# Side-chain requirements of a minibinder against Legionella YdaF

The site considered here on YdaF, a putative ribosomal N-acetyltransferase from Legionella, poses a problem of mixed chemistry. Aromatic side chains on its helices lie beside loops that carry both acidic and basic residues. A binder has to cover the nonpolar surface while compensating any polar groups that it takes away from water.

Target sequence: MHETSVKPVLKTERLLIRTPQLGDEIPINQAVNRSLKELQRWMPWASDPSLKTTTAFVKSSMRQWNSKQPTLFPMVVIHKQDKLIIGASGYNEKSDPQVPFYEIGYWLDTQYTGFGLGTELTVALTRYAFEVLSAIRVQICVQADNFKSIRVAEKCGFALEARLHHHRLDCKTGKPADDLIYACFDTSKLPLTQVTW

Starting sequence of the 90-residue minibinder: MNPDTGFIKRASERIVKKGGVVAFREAQDMKVILKRIIARLRASGSDDRELLRAAEEFLRFLERVDLADLSDEDLREFARISRKYIRAAS

Each variant was made from the best design up to that point, called the baseline, and compared with it. All structures and changes in binding were computational predictions rather than experimental observations.

## Helix 1 and the target's polar loops

The binder substitution Arg14→Leu was predicted to diminish binding sharply. Arg14, in helix 1, had rested against target Glu93 and Lys94, and with leucine the binder could no longer be placed reliably. Although arginine brought a positive charge close to Lys94, its long polar side chain may have suited the neighbourhood of Glu93 well enough to outweigh that repulsion.

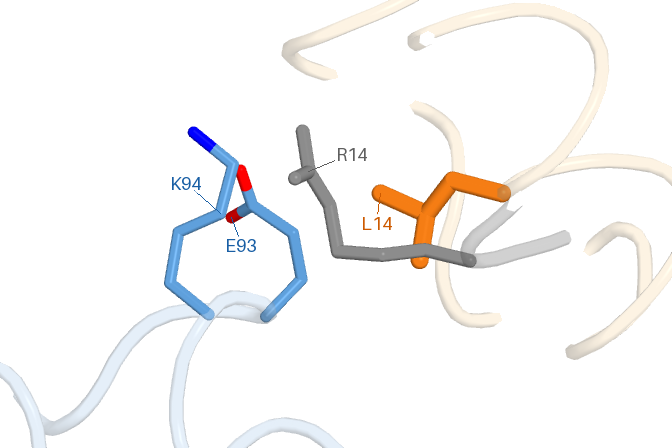
Arg14→Leu beside target Glu93 and Lys94, with the old side chain in gray, the new one in orange and target residues in blue. The close-ups each come from a single predicted structure, whose polar contacts are dashed; the discussion ignores those that don't recur across predictions.

Phe7→Gln was predicted to boost binding, and this variant became the baseline. The phenylalanine, also in helix 1, had made no persistent contact with the target, whereas glutamine grazed target His167 and Arg168. An amide may suit this polar edge better than an aromatic ring, but such light contact did not fully explain the gain.

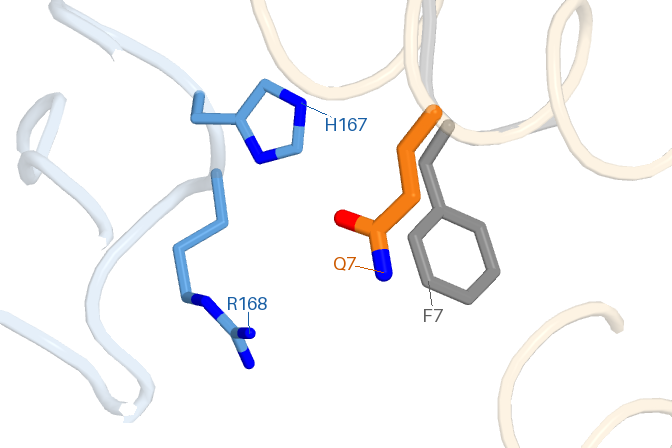
Phe7→Gln with target His167 and Arg168.

## Helix 2, the aromatic patch and its surroundings

Together, Arg14→Tyr, Lys18→Ala and Phe24→Met were predicted to diminish binding greatly. In the baseline, binder Arg14 lay against target Glu93 and Lys94, and binder Lys18 hydrogen-bonded to the Glu93 backbone. Phe24, in helix 2, covered target Thr53, Ala56, Phe57 and Ser60. Alanine cannot reproduce the lysine's hydrogen bond, but the variant had no well-defined bound structure, and the loss could not be assigned to one substitution.

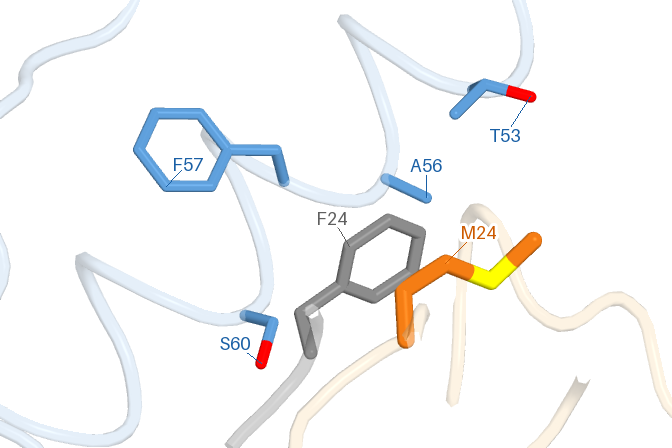
Phe24→Met with target Thr53, Ala56, Phe57 and Ser60.

Asp29→Tyr, further along helix 2, was predicted to diminish binding severely. The aspartate had fitted against target Pro44 and Trp45 and formed a hydrogen bond with the Trp45 backbone. No dependable complex emerged with tyrosine. A compact carboxylate is a good partner for a backbone amide, and the much larger ring probably could not occupy the same space.

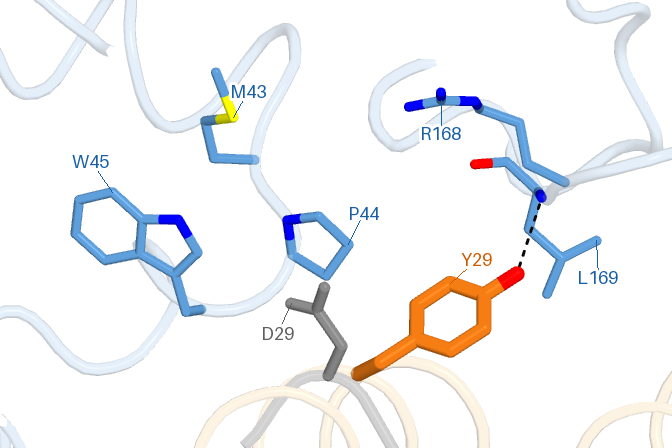
Asp29→Tyr among target Met43, Pro44, Trp45, Arg168 and Leu169.

The pair Lys18→Arg and Arg42→Ser was predicted to boost binding, and both were carried forward. Binder Arg18 kept the hydrogen bond to the backbone of target Glu93, packed against that residue and also bonded to the backbone of target Ser95. Binder position 42 had no lasting contact before or after. Elsewhere, binder Val21 and Ala68 lost their packing against target Leu72 and Ser60, respectively. The ability of a guanidinium group to bridge backbone carbonyls offered a plausible explanation, although neither substitution was tested alone.

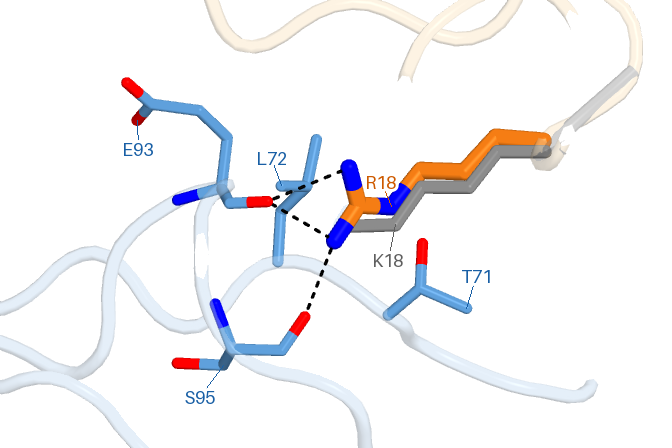
Lys18→Arg with target Thr71, Leu72, Glu93 and Ser95.

Introducing Phe24→Tyr with Arg25→Tyr was predicted to diminish binding. Binder Tyr24 retained the packing on target Thr53, Ala56, Phe57 and Ser60 and added a hydrogen bond to the Thr53 backbone. Binder Tyr25 lay against target Trp45 and Phe57, as arginine had. The contacts therefore did not account for the decline, though one possibility was a lost attraction between the arginine cation and the aromatic rings.

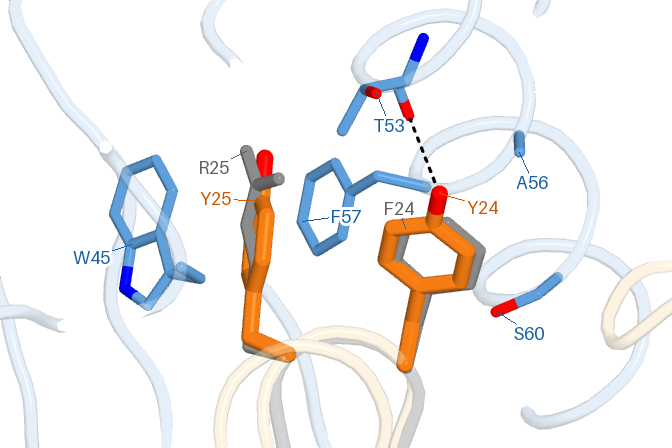
Phe24→Tyr and Arg25→Tyr with target Trp45, Thr53, Ala56, Phe57 and Ser60.

## The binder loops and the start of helix 2

Ala68→Tyr was predicted to diminish binding by a wide margin. This loop alanine had touched target Ala56 and hydrogen-bonded through its backbone to target Arg63. Tyrosine spread across target Ala56, Lys59 and Ser60, while the Arg63 bond passed to the backbone of binder Leu70. Binder Arg14 also ceased to sit close to the charge of target Lys94. Broader packing thus brought no net benefit, perhaps because the ring displaced the loop.

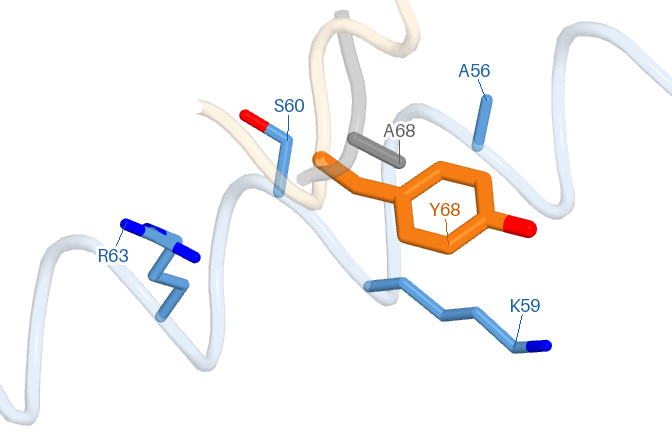
Ala68→Tyr with target Ala56, Lys59, Ser60 and Arg63.

A variant combining Phe24→Val, Ala68→Gly and Leu70→Val was predicted to boost binding and replaced the baseline. Binder Val24 kept contact with target Ala56 and Phe57 but gave up Thr53 and Ser60. Binder Gly68 lost the packing on Ala56 and preserved the backbone bond to target Arg63, which binder Val70 only brushed, as leucine had.

New contacts appeared elsewhere: binder Arg18 met target Thr71, binder Val21 regained target Leu72, and binder Arg25 hydrogen-bonded to target Thr54. The smaller side chains may jointly have let the binder settle more favorably, but their separate contributions were unresolved.

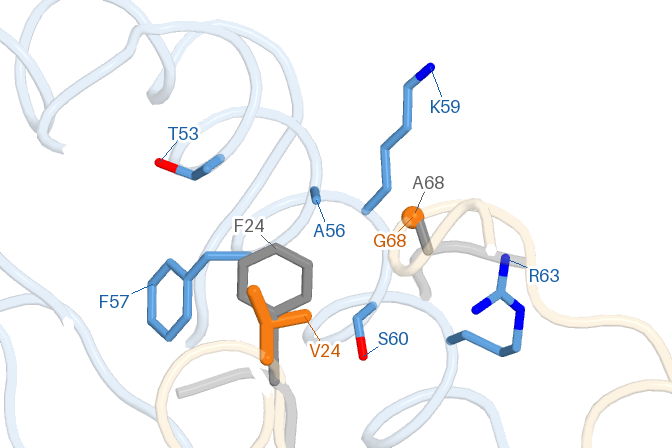
Phe24→Val and Ala68→Gly with target Thr53, Ala56, Phe57, Lys59, Ser60 and Arg63.

In the loop before helix 2, Ala23→Arg was predicted to diminish binding drastically. The alanine had packed against target Leu72, and arginine left the binder without a reliable orientation. A site that accommodated a methyl group probably lacked room for a long, charged side chain.

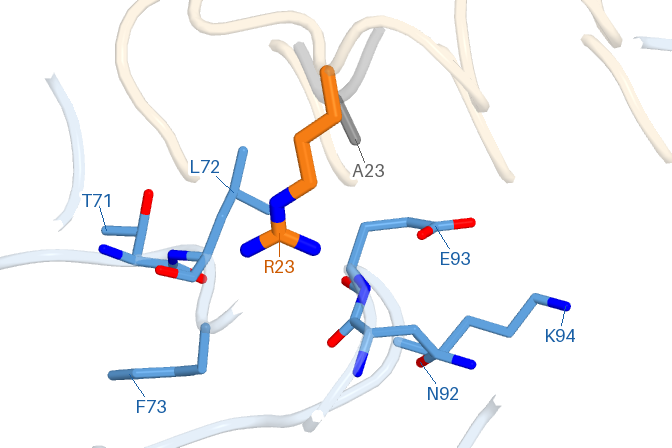
Ala23→Arg, with the variant superimposed on the baseline pose, near target Thr71, Leu72, Phe73 and Glu93.

## The contact faces of helices 1 and 2

Arg25→Val together with Val32→Ile was predicted to diminish binding strongly. Binder Arg25 had lain across target Trp45 and Phe57 while bonding to Thr54, and binder Val32 had contacted target Pro44. The variant gave no convincing bound arrangement. Valine has neither the reach nor the side-chain hydrogen-bond donors of arginine, although added bulk at position 32 could also have contributed.

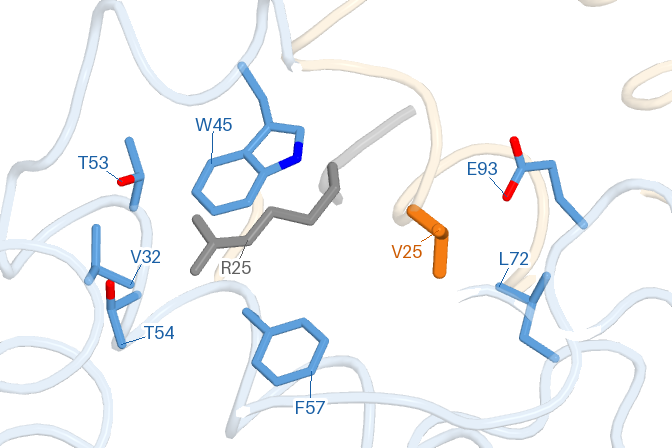
Arg25→Val, with the variant overlaid on the baseline pose, near target Trp45, Thr53, Thr54 and Phe57.

The charge reversal Arg14→Glu was predicted to diminish binding greatly. Arginine had still been packed against target Glu93 and Lys94, and with glutamate the binder's position became uncertain. An acid might have paired with Lys94, but it would also have faced Glu93. Taken with the leucine variant, this suggested that arginine's length, its positive charge or both mattered here.

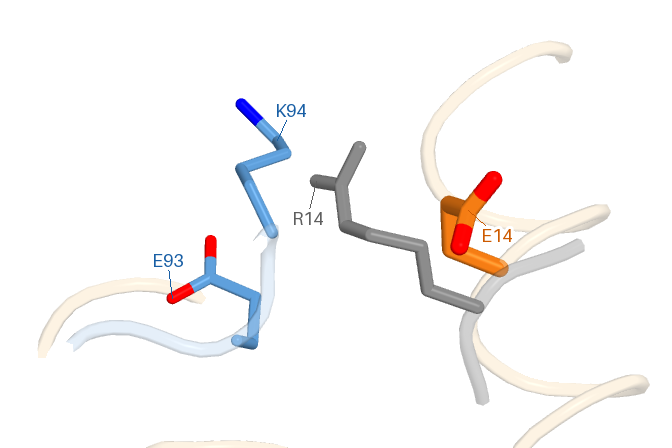
Arg14→Glu beside target Glu93 and Lys94.

When Arg25→Phe, Gln28→Ala and Asp29→Glu were combined, they were predicted to diminish binding steeply. All three original residues had packed on target Trp45. Their hydrogen bonds had linked binder Arg25 to target Thr54, binder Gln28 to the backbone of target Trp45 and Asp48, and binder Asp29 to the Trp45 backbone. No trustworthy complex was obtained. Disruption of this network was a likely cause, since even glutamate would place its charge differently, but the effects were not separated.

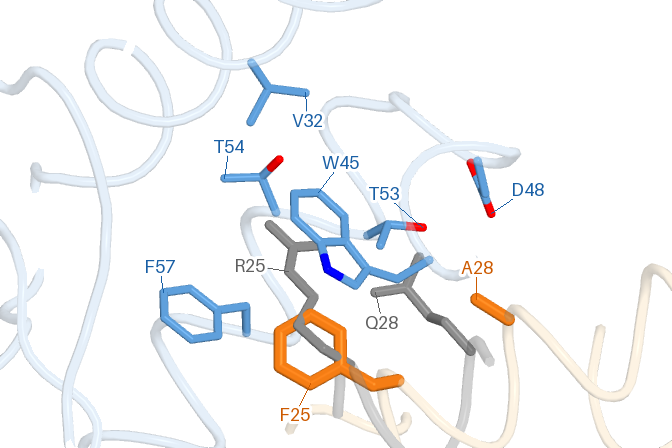
Arg25→Phe and Gln28→Ala with target Trp45, Asp48, Thr53, Thr54 and Phe57.

Glu26→Asp paired with Gly68→Thr was predicted to diminish binding severely. Binder Glu26 had packed against target Glu93 despite their shared charge, and the backbone of binder Gly68 had bonded to target Arg63. The variant's placement was unresolved. The shorter acid may have lost packing, or the branched threonine may have altered a loop conformation that glycine allowed.

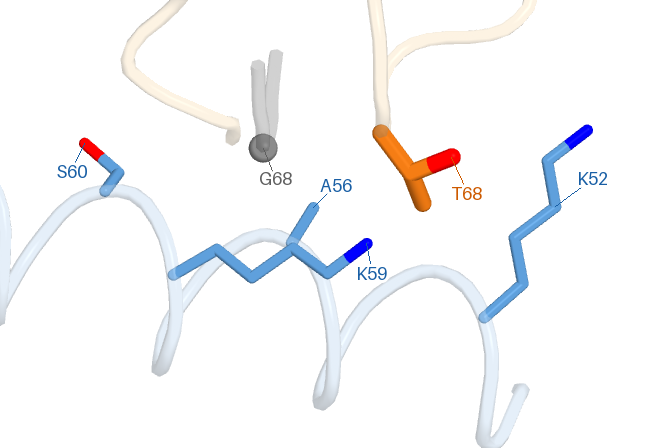
Gly68→Thr with target Lys52, Ala56, Lys59 and Ser60.

Combining Arg10→Met and Arg25→Leu was predicted to diminish binding sharply. Binder Arg10 had packed on target His167 and hydrogen-bonded to its backbone and side chain, whereas methionine scarcely reached it. Binder Leu25 maintained none of the arginine's contacts with target Trp45, Thr54 and Phe57. The unchanged binder Gln28 also lost its bonds to the backbone of target Trp45 and Asp48, suggesting that the disturbance spread along helix 2.

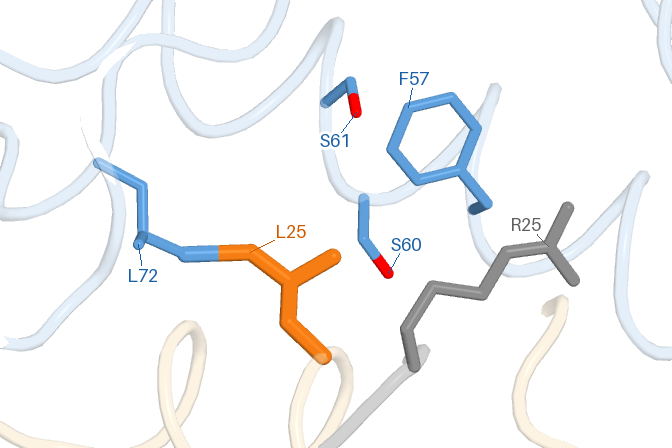
Arg25→Leu, with the baseline binder superimposed on the new pose, near target Phe57, Ser60, Ser61 and Leu72.

The substitutions Val21→Asn, Glu26→Ile and Gln28→Val were jointly predicted to diminish binding greatly. In the baseline, binder Val21 touched target Leu72, binder Glu26 touched target Glu93, and binder Gln28 packed on target Trp45 and Thr53. No clear binding mode remained. Valine could not have supplied the glutamine's hydrogen bonds to the target backbone, which was one of several possible causes.

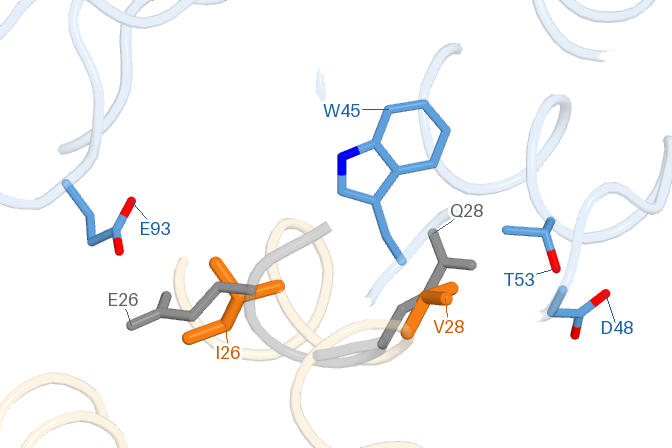
Gln28→Val and Glu26→Ile with target Trp45, Asp48, Thr53 and Glu93.

Asp4→Asn with Glu26→Arg was predicted to diminish binding heavily. Binder Asp4 had rested on target Leu169, and binder Glu26 had adjoined target Glu93. Arginine might in principle have turned the latter repulsion into a salt bridge, yet the binder could not be positioned with confidence. Every replacement of Glu26 accompanied a large loss, but always alongside other substitutions, so its importance remained an inference.

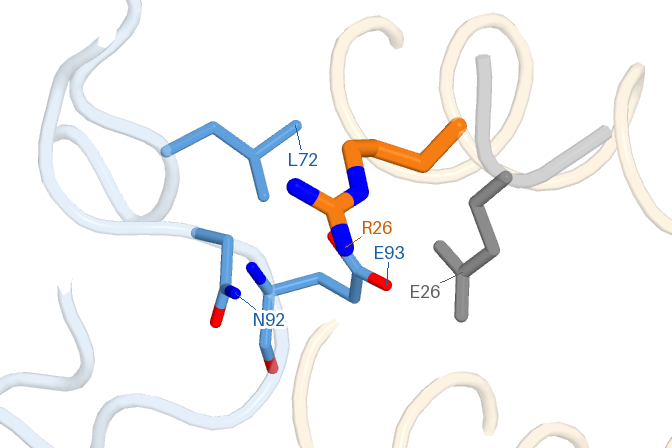
Glu26→Arg, with the variant placed on the baseline pose, beside target Leu72, Asn92 and Glu93.

A variant carrying Arg14→Tyr, Val21→Asn and Arg36→Leu was predicted to diminish binding. Binder Tyr14 kept contact with target Lys94 but not Glu93. Binder Asn21 exchanged packing on target Leu72 for hydrogen bonds to target Gln64 and Thr71, and binder Leu36 lay on target Leu169, as arginine had.

Other contacts shifted as well. Binder Gln7 engaged target Arg168 and the Leu169 backbone, and binder Arg18 bonded to the backbone of target Ser95. Meanwhile, binder Pro3 left Arg168 and Leu169, and binder Gln28 lost its bond to the backbone of target Trp45. The new contacts apparently did not repay those surrendered.

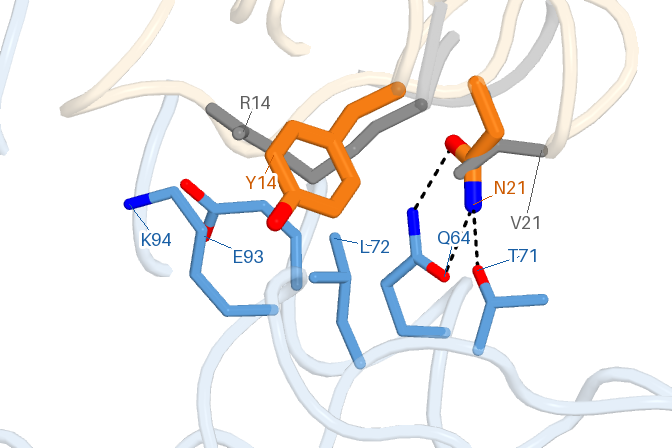
Val21→Asn and Arg14→Tyr with target Gln64, Thr71, Leu72, Glu93 and Lys94.

Arg10→Ser was predicted to leave binding essentially unchanged, and the baseline was retained. Serine gave up the arginine's packing and hydrogen bonds with target His167, but binder Gln7 now bonded to that residue's backbone and side chain, which may have compensated. This tolerance suggested that the earlier loss with Arg10→Met and Arg25→Leu arose mainly at position 25, although methionine was never tested alone.

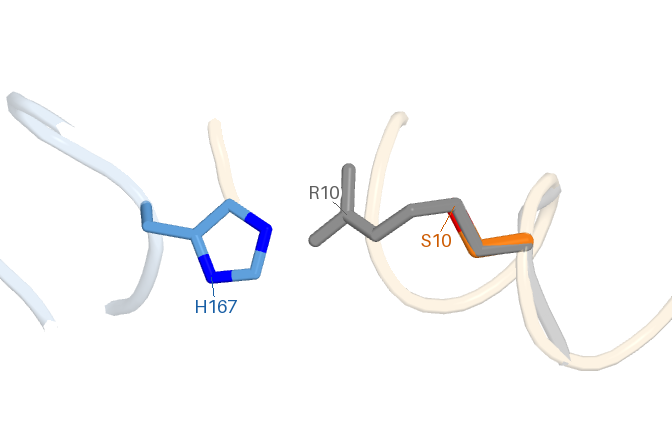
Arg10→Ser beside target His167.

## The whole interface

The best design carried Phe7→Gln, Lys18→Arg, Phe24→Val, Arg42→Ser, Ala68→Gly and Leu70→Val. Together these were predicted to boost binding greatly over the starting design, and the interface was modelled with confidence.

Final sequence: MNPDTGQIKRASERIVKRGGVVAVREAQDMKVILKRIIARLSASGSDDRELLRAAEEFLRFLERVDLGDVSDEDLREFARISRKYIRAAS

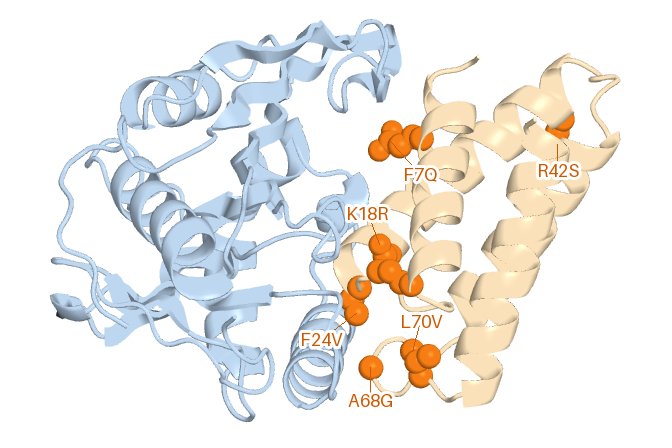
The final complex, with the target in pale blue, the binder in pale orange and side chains that differ from the start as orange spheres.

The predictions favored a helix 2 that met the target's aromatic patch around Trp45 with side chains able both to pack and to hydrogen-bond: arginine at binder position 25, glutamine at 28 and aspartate at 29. On helix 1, they favored arginines at 14 and 18 against the target loop around Glu93, with glutamine at 7 near target His167. Position 10 tolerated serine when Gln7 was present. Modelled salt bridges joined binder Lys17 to target Asp96 and binder Asp69 to target Arg63, but neither was probed.

Around these polar contacts, the preferred binder residues were small: Val21 and Ala23 against target Leu72, Val24 against target Ala56 and Phe57, and Gly68 offering its backbone to target Arg63. Several of these preferences, like those at 18, 25 and 28, rested only on combined substitutions. The predictions argued against bulky residues at 23, 29 and 68, against replacing Arg14 or Arg25, and more tentatively against altering Glu26 merely because it faced a like charge.